Side-chain choices in a minibinder for an MmcQ/YjbR family protein

The target is an MmcQ/YjbR family DNA-binding protein from the Pseudomonas syringae group.

Target sequence: MPKSPQKTLHKEDIARFCLDLPGAREDYKWGGIRVFSVAEKKMFAVMDLVGEDLAFKVHPELFLGYVDRPGIRPAPYLARAHWISVADLKTLSADEVRDLLTRSHQLVVGKLPKRQQIGLKL

Starting binder: QTRIEMYLDMFELVGSVDIGSEEFLREFRKYKGKDPRKALEIALRYFKDDEYARRMINKALAELQ

Co-folded model of the target and the binder:
Amino acid sequence: MPKSPQKTLHKEDIARFCLDLPGAREDYKWGGIRVFSVAEKKMFAVMDLVGEDLAFKVHPELFLGYVDRPGIRPAPYLARAHWISVADLKTLSADEVRDLLTRSHQLVVGKLPKRQQIGLKL
Amino acid sequence: QTRIEMYLDMFELVGSVDIGSEEFLREFRKYKGKDPRKALEIALRYFKDDEYARRMINKALAELQ
Repeated sequence: MPKSPQKTLHKEDIARFCLDLPGAREDYKWGGIRVFSVAEKKMFAVMDLVGEDLAFKVHPELFLGYVDRPGIRPAPYLARAHWISVADLKTLSADEVRDLLTRSHQLVVGKLPKRQQIGLKL
Repeated sequence: QTRIEMYLDMFELVGSVDIGSEEFLREFRKYKGKDPRKALEIALRYFKDDEYARRMINKALAELQ
């Protein structure tokens, strides 16, 4: 049952939402960092990267606008791929987080070979 | 698994995120299991403009000495 709109999401709500996206899987990497990916290794979200709550991909045209917000910066290691890192999930609404994660997932799916996109596009 | 192997696995996974990284991944994987120093030097060129990555790669290179 989907959660009612809330002011913020907890980390386990985020993980559950990510895993409900088409083809998503979770892996623990680098000593316990939670990684969500499609097509085995194509990451679309990471929790606890460098002690920050959530990192994910945004559209290149929107990147600078997001990193200008307080509490958001270019994601370490991943800035070249237009990932942002959100220090504290309490600064984003639940609806905003769900929308951004869905967009990250679809941006990553859109970079896959067309055959691999079948069943993953929303 | 050693600390250096963890760094190499991390840089391989992160490098796979961007389509423009195919040449990096080909070169990096060539040395990852054979010559960790060279693999890290390749990663340093790819990530040179990422301050956090650069610091971690240089730390790993120092640990190999």

All structures and outcomes here are computed predictions rather than measurements, and real binding may differ.

Q: In helix 1, binder Val14 rests against target Trp30, Tyr77 and Leu78. What is the expected affinity change for V14Y?

A: A decrease. The variant cannot be placed on the target with confidence, so its contacts are unknown. Tyrosine may be too large for the space valine fills.

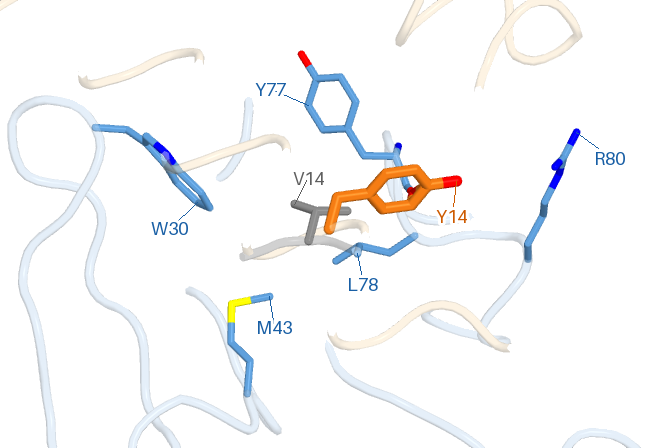
V14Y near target Trp30, Tyr77 and Leu78, with the old side chain gray, the new one orange and target residues blue. In every panel, a dashed line is a polar contact in that particular model; a bond that most other predictions lack is treated as absent in the text.

Q: Binder Leu13, also in helix 1, touches target Lys29, Trp30 and Met43. Does L13A compromise recognition?

A: No, predicted recognition improves, and this variant becomes the parent sequence. Ala13 still meets target Trp30 and Met43 but leaves Lys29, while binder Val14 loses contact with Trp30. Leucine probably crowds this spot.

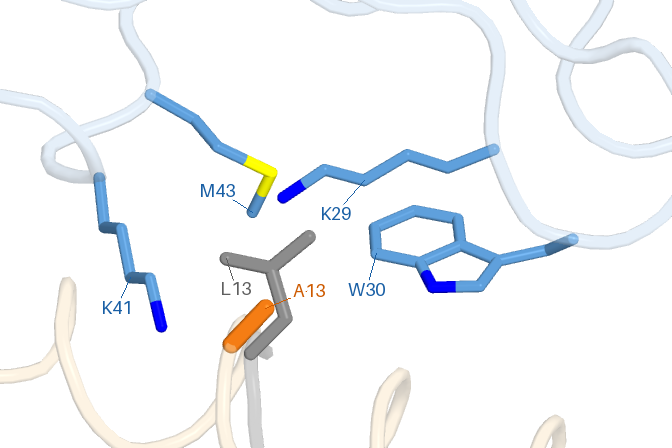
L13A beside target Lys29, Trp30 and Met43.

Q: Earlier in helix 1, binder Met6 lies against target Trp30. What's the verdict on M6W?

A: Unfavourable, with weaker predicted binding. Trp6 reaches target Gly31 as well as Trp30, so the contacts alone do not explain the decline.

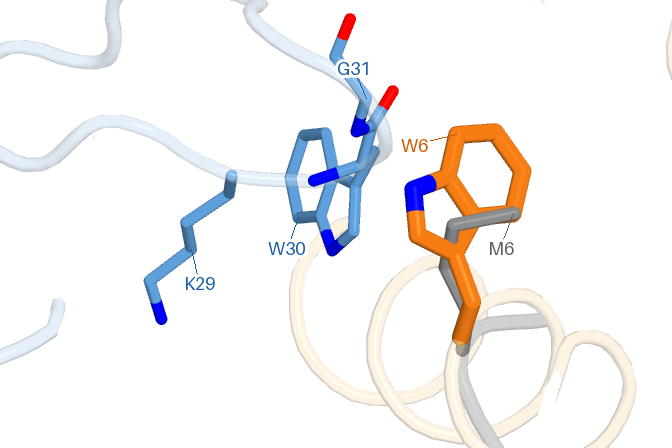
M6W beside target Trp30 and Gly31.

Q: Binder Met10, in helix 1, contacts target Trp30 and Tyr77. How is affinity expected to change with M10F?

A: It increases, and M10F joins L13A in the parent sequence. Phe10 keeps both aromatic partners and adds target Leu49, suggesting that its ring fills this hydrophobic patch more fully. Binder Asp9 also gains a hydrogen bond to target Trp30, while binder Ala13 parts from target Met43.

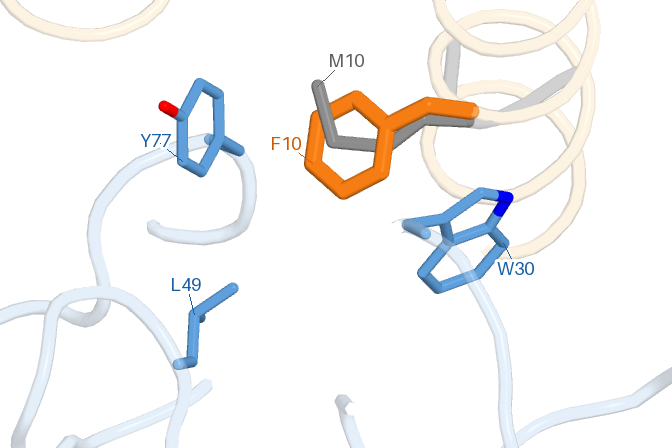
M10F among target Trp30, Leu49 and Tyr77.

Q: In helix 3, binder Phe47 only grazes target Tyr77. Does F47E impair recognition?

A: Yes, in the prediction it does. Glu47 forms a salt bridge with target Arg80, but binder Tyr46 loses its hydrogen bonds to that arginine, and binder Phe11 leaves target Tyr77. The charge pair seems to cost more than it brings.

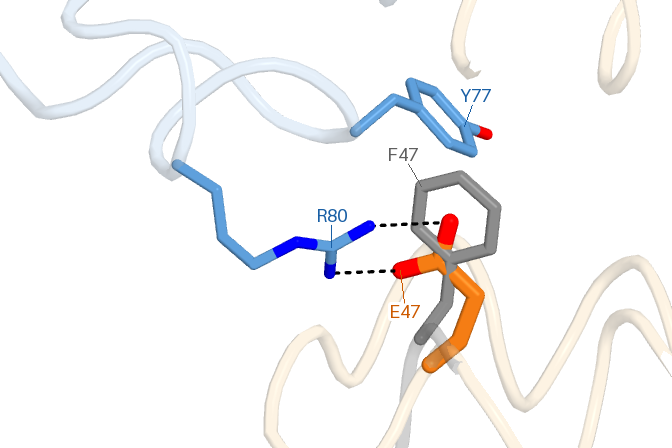
F47E near target Tyr77 and Arg80.

Q: In helix 1, binder Met6 touches target Trp30, and binder Ser16 brushes target Lys41 and Lys42. What's the verdict on M6F with S16W?

A: Unfavourable: modelled binding weakens. Phe6 stays on target Trp30. Trp16 spreads over target Lys42, Val108, Lys111 and Leu112, with a backbone hydrogen bond to Lys111. Binder Val17 gains contacts too, but binder Phe10 loses target Leu49. A broader interface need not be better, and this step cannot assign the blame to either mutation.

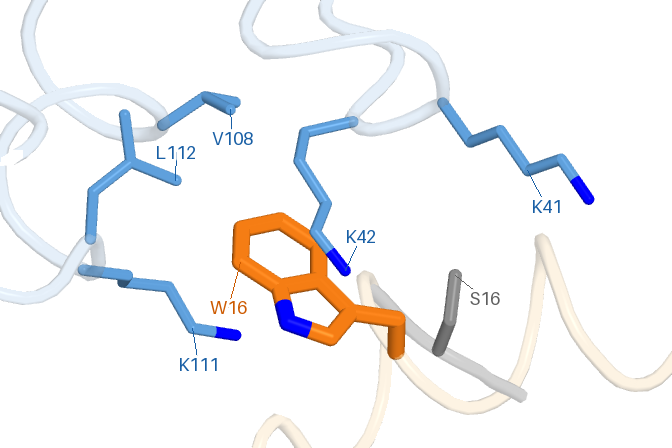
S16W near target Lys42, Val108, Lys111 and Leu112.

Q: Binder Phe10 sits among target Trp30, Leu49 and Tyr77. What affinity change is expected for F10W?

A: A large decrease. Trp10 picks up target Lys29 and Met43 but leaves Trp30, which also loses its contacts with binder Asp9 and Ala13. The larger ring probably disrupts the fit around that tryptophan.

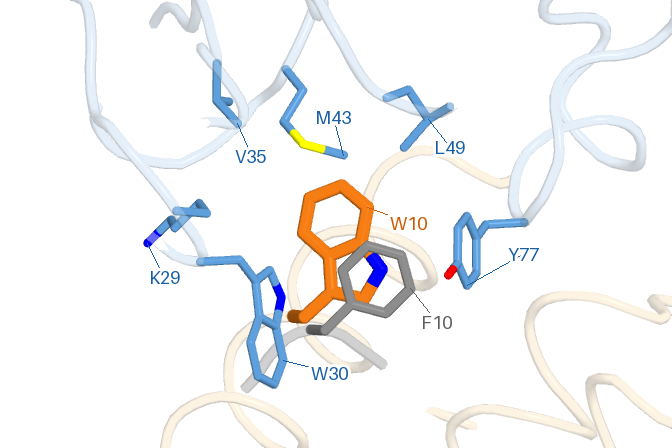
F10W among target Lys29, Trp30, Met43, Leu49 and Tyr77.

Q: At the end of helix 1, binder Val17 leans on target Met43. Does V17K compromise recognition?

A: Yes, predicted recognition suffers badly. Lys17 touches target Met43 and Leu78 and hydrogen-bonds to the backbone of target Lys41, while binder Tyr46 loses a hydrogen bond to target Arg80. Placing a charge among hydrophobic side chains is the likely penalty.

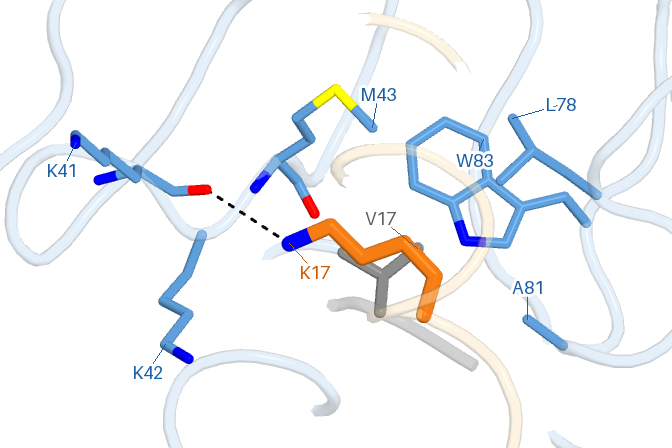
V17K near target Lys41, Met43 and Leu78.

Q: Binder Tyr46, in helix 3, lies against target Arg80 and hydrogen-bonds to it through both side chain and backbone. Binder Asp50, in the following loop, hydrogen-bonds to the backbone of target Tyr77. What's the verdict on Y46M with D50G?

A: Very unfavourable, with much weaker predicted binding. Met46 keeps only the backbone bond, and Gly50 makes no lasting contact. Binder Phe11 and Tyr52 also lose contact with target Tyr77 and Val50, respectively. Missing hydrogen bonds and a looser loop could both contribute, but the mutations are not tested separately.

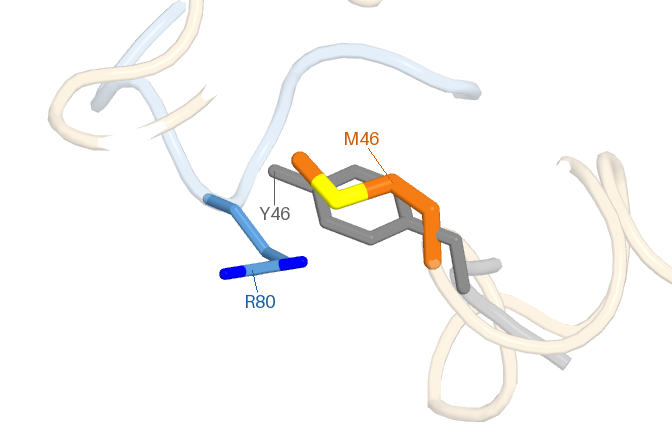
Y46M beside target Arg80.

Q: Binder Ile19, in a loop, makes marginal contact with target Lys111. What is the expected affinity change for I19L?

A: None to speak of, so the parent sequence keeps isoleucine. Leu19 settles against the same lysine, whose hydrocarbon stem apparently accepts either isomer.

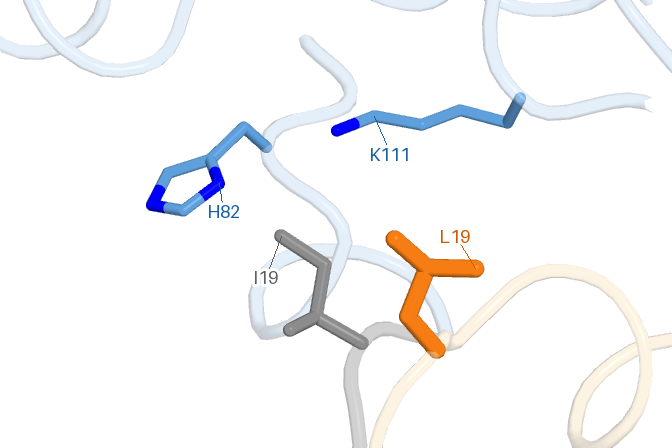
I19L near target His82 and Lys111.

Q: The ring of binder Phe10 spans target Trp30, Leu49 and Tyr77. Does F10T harm recognition?

A: Yes, severely, according to the prediction. Thr10 touches and hydrogen-bonds to target Trp30 but reaches neither Leu49 nor Tyr77. Binder Asp9 and Tyr46 each lose a hydrogen bond to the target. A short polar side chain seems a poor substitute for hydrophobic reach.

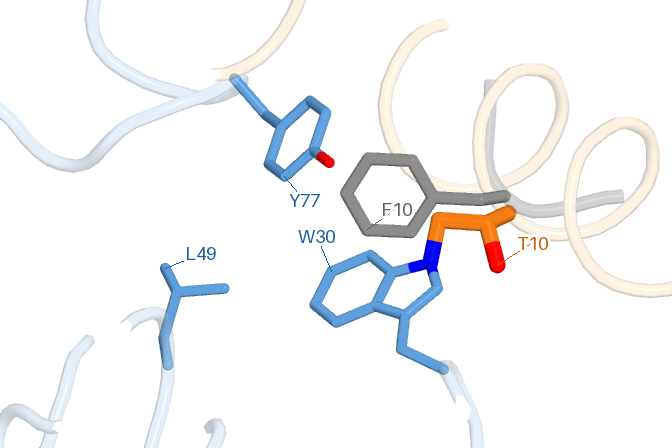
F10T with target Trp30, Leu49 and Tyr77.

Q: What's the verdict on F10A, which leaves a methyl group where binder Phe10 meets those same target residues?

A: Strongly unfavourable, with far weaker predicted binding. No reliable bound arrangement emerges, so there are no contacts to inspect. Alanine presumably leaves the patch underfilled.

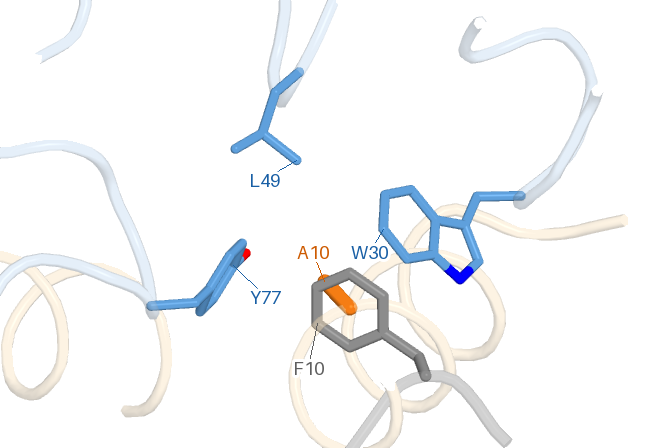
F10A with target Trp30, Leu49 and Tyr77.

Q: Binder Phe10 contacts target Trp30, Leu49 and Tyr77, and its helix 1 neighbour Phe11 also touches Tyr77. What affinity change is expected for F10M with F11L?

A: A large increase, and both mutations enter the parent sequence. Met10 contacts target Trp30 and Tyr77, and Leu11 stays on Tyr77. Binder Tyr7 now lies against Tyr77 and hydrogen-bonds to it. Binder Val17 shifts from target Met43 to Leu78, and binder Asp9 loses its bond to target Trp30.

Since F10M restores the starting residue, this design differs from the earlier L13A variant only by F11L. That variant ranks below the Phe10 design, so the gain points to Leu11. The smaller side chain may give binder Tyr7 room to reach target Tyr77.

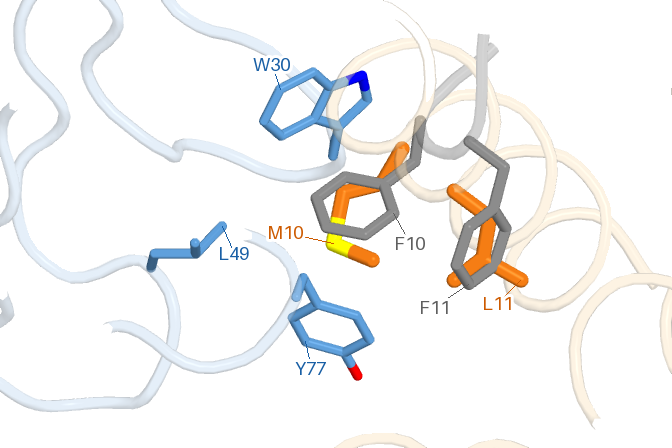
F10M and F11L near target Trp30, Leu49 and Tyr77.

Q: Binder Tyr7, in helix 1, holds target Tyr77 through packing and a hydrogen bond. Does Y7S compromise recognition?

A: Yes, predicted recognition falls sharply. Ser7 has no stable contact with the target. Serine retains a hydroxyl but probably lacks the length to deliver it, and it offers no ring for packing.

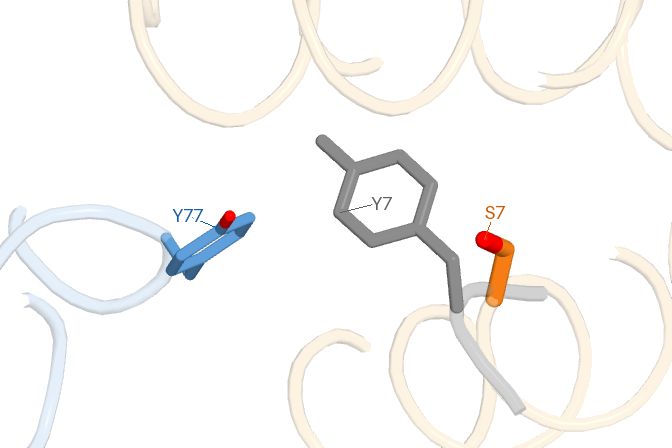
Y7S beside target Tyr77.

Q: Binder Met10 touches target Trp30 and Tyr77, and binder Phe47 now rests on Tyr77 too. What's the verdict on M10G with F47W?

A: Unfavourable, with weaker computed binding. Gly10 scarcely reaches target Trp30, while Trp47 stays against target Tyr77 and hydrogen-bonds to its backbone. Trp30 gains binder Tyr7 as a partner and loses binder Ala13. Glycine plausibly leaves a gap and destabilizes the helix, though this step cannot separate its effect from that of Trp47.

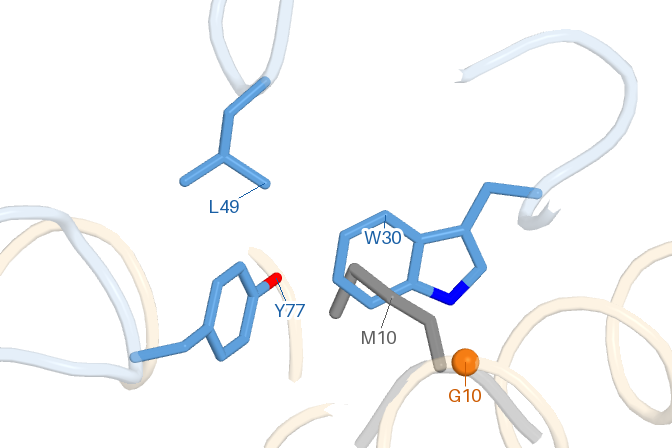
M10G near target Trp30, Leu49 and Tyr77.

Q: Binder Ala13 sits against target Trp30. What is the expected affinity change for A13I?

A: A large decrease. Ile13 adds target Lys29 and Met43, recreating the contacts of the original leucine, and binder Tyr7 loses its packing against target Tyr77. Bulk that branches close to the backbone may push helix 1 out of position.

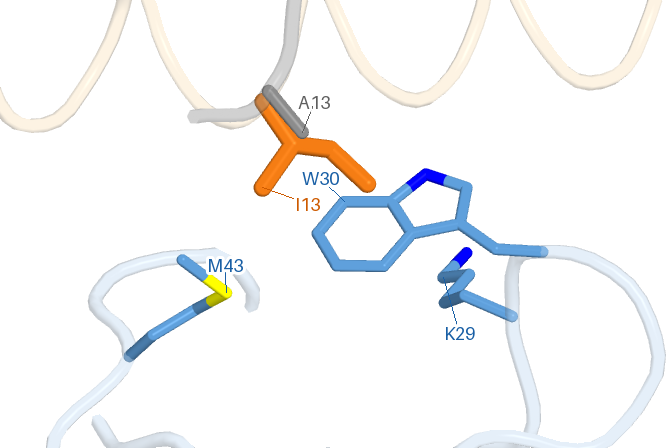
A13I beside target Lys29, Trp30 and Met43.

Q: In the parent sequence, binder Ala13 still touches only target Trp30. Does A13R compromise recognition?

A: Yes, modelled recognition declines. Arg13 contacts target Trp30, Lys41 and Met43, but its positive charge lies near target Lys29 and Lys41. Repulsion probably accompanies the crowding suggested by leucine and isoleucine.

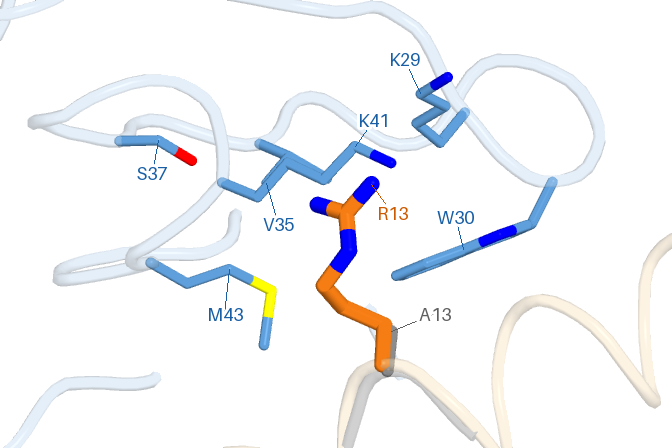
A13R among target Lys29, Trp30, Lys41 and Met43.

The best design overall carries F11L and L13A. It is predicted to bind far better than the start, with a confidently modelled interface.

Final binder: QTRIEMYLDMLEAVGSVDIGSEEFLREFRKYKGKDPRKALEIALRYFKDDEYARRMINKALAELQ

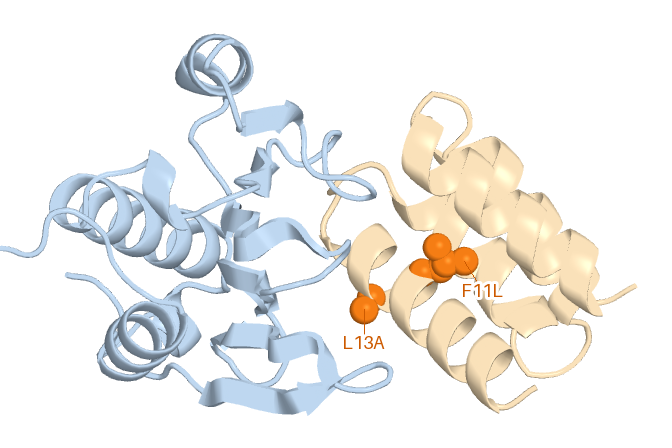
The final complex, with the target pale blue, the binder pale orange and the side chains changed by F11L and L13A as orange spheres.

The predictions favour a binder whose helix 1 lays a closely fitted, mostly hydrophobic face across target Trp30, Tyr77 and Leu78. On the binder, that means tyrosine at 7, leucine at 11 and a small alanine at 13. Position 10 suits methionine or phenylalanine; phenylalanine does better beside Phe11 and is untested beside Leu11. Methionine at 6 and compact valines at 14 and 17 are worth keeping, while 19 accepts isoleucine or leucine.

Further along the binder, the predictions favour keeping Tyr46 against target Arg80 and Asp50 bonded to the backbone of target Tyr77, although these are tested only as a pair. Binder Phe47 and the unvaried Tyr52 and Ala53 complete the packing around Tyr77.

The binder choices to avoid are bulk at 13 or 14, tryptophan at 6 or 10, small residues at 7 or 10, positive charge at 13 or 17, and glutamate at 47. Added contacts often fail to improve predicted binding when they disturb the fit around target Trp30, Tyr77 and Arg80.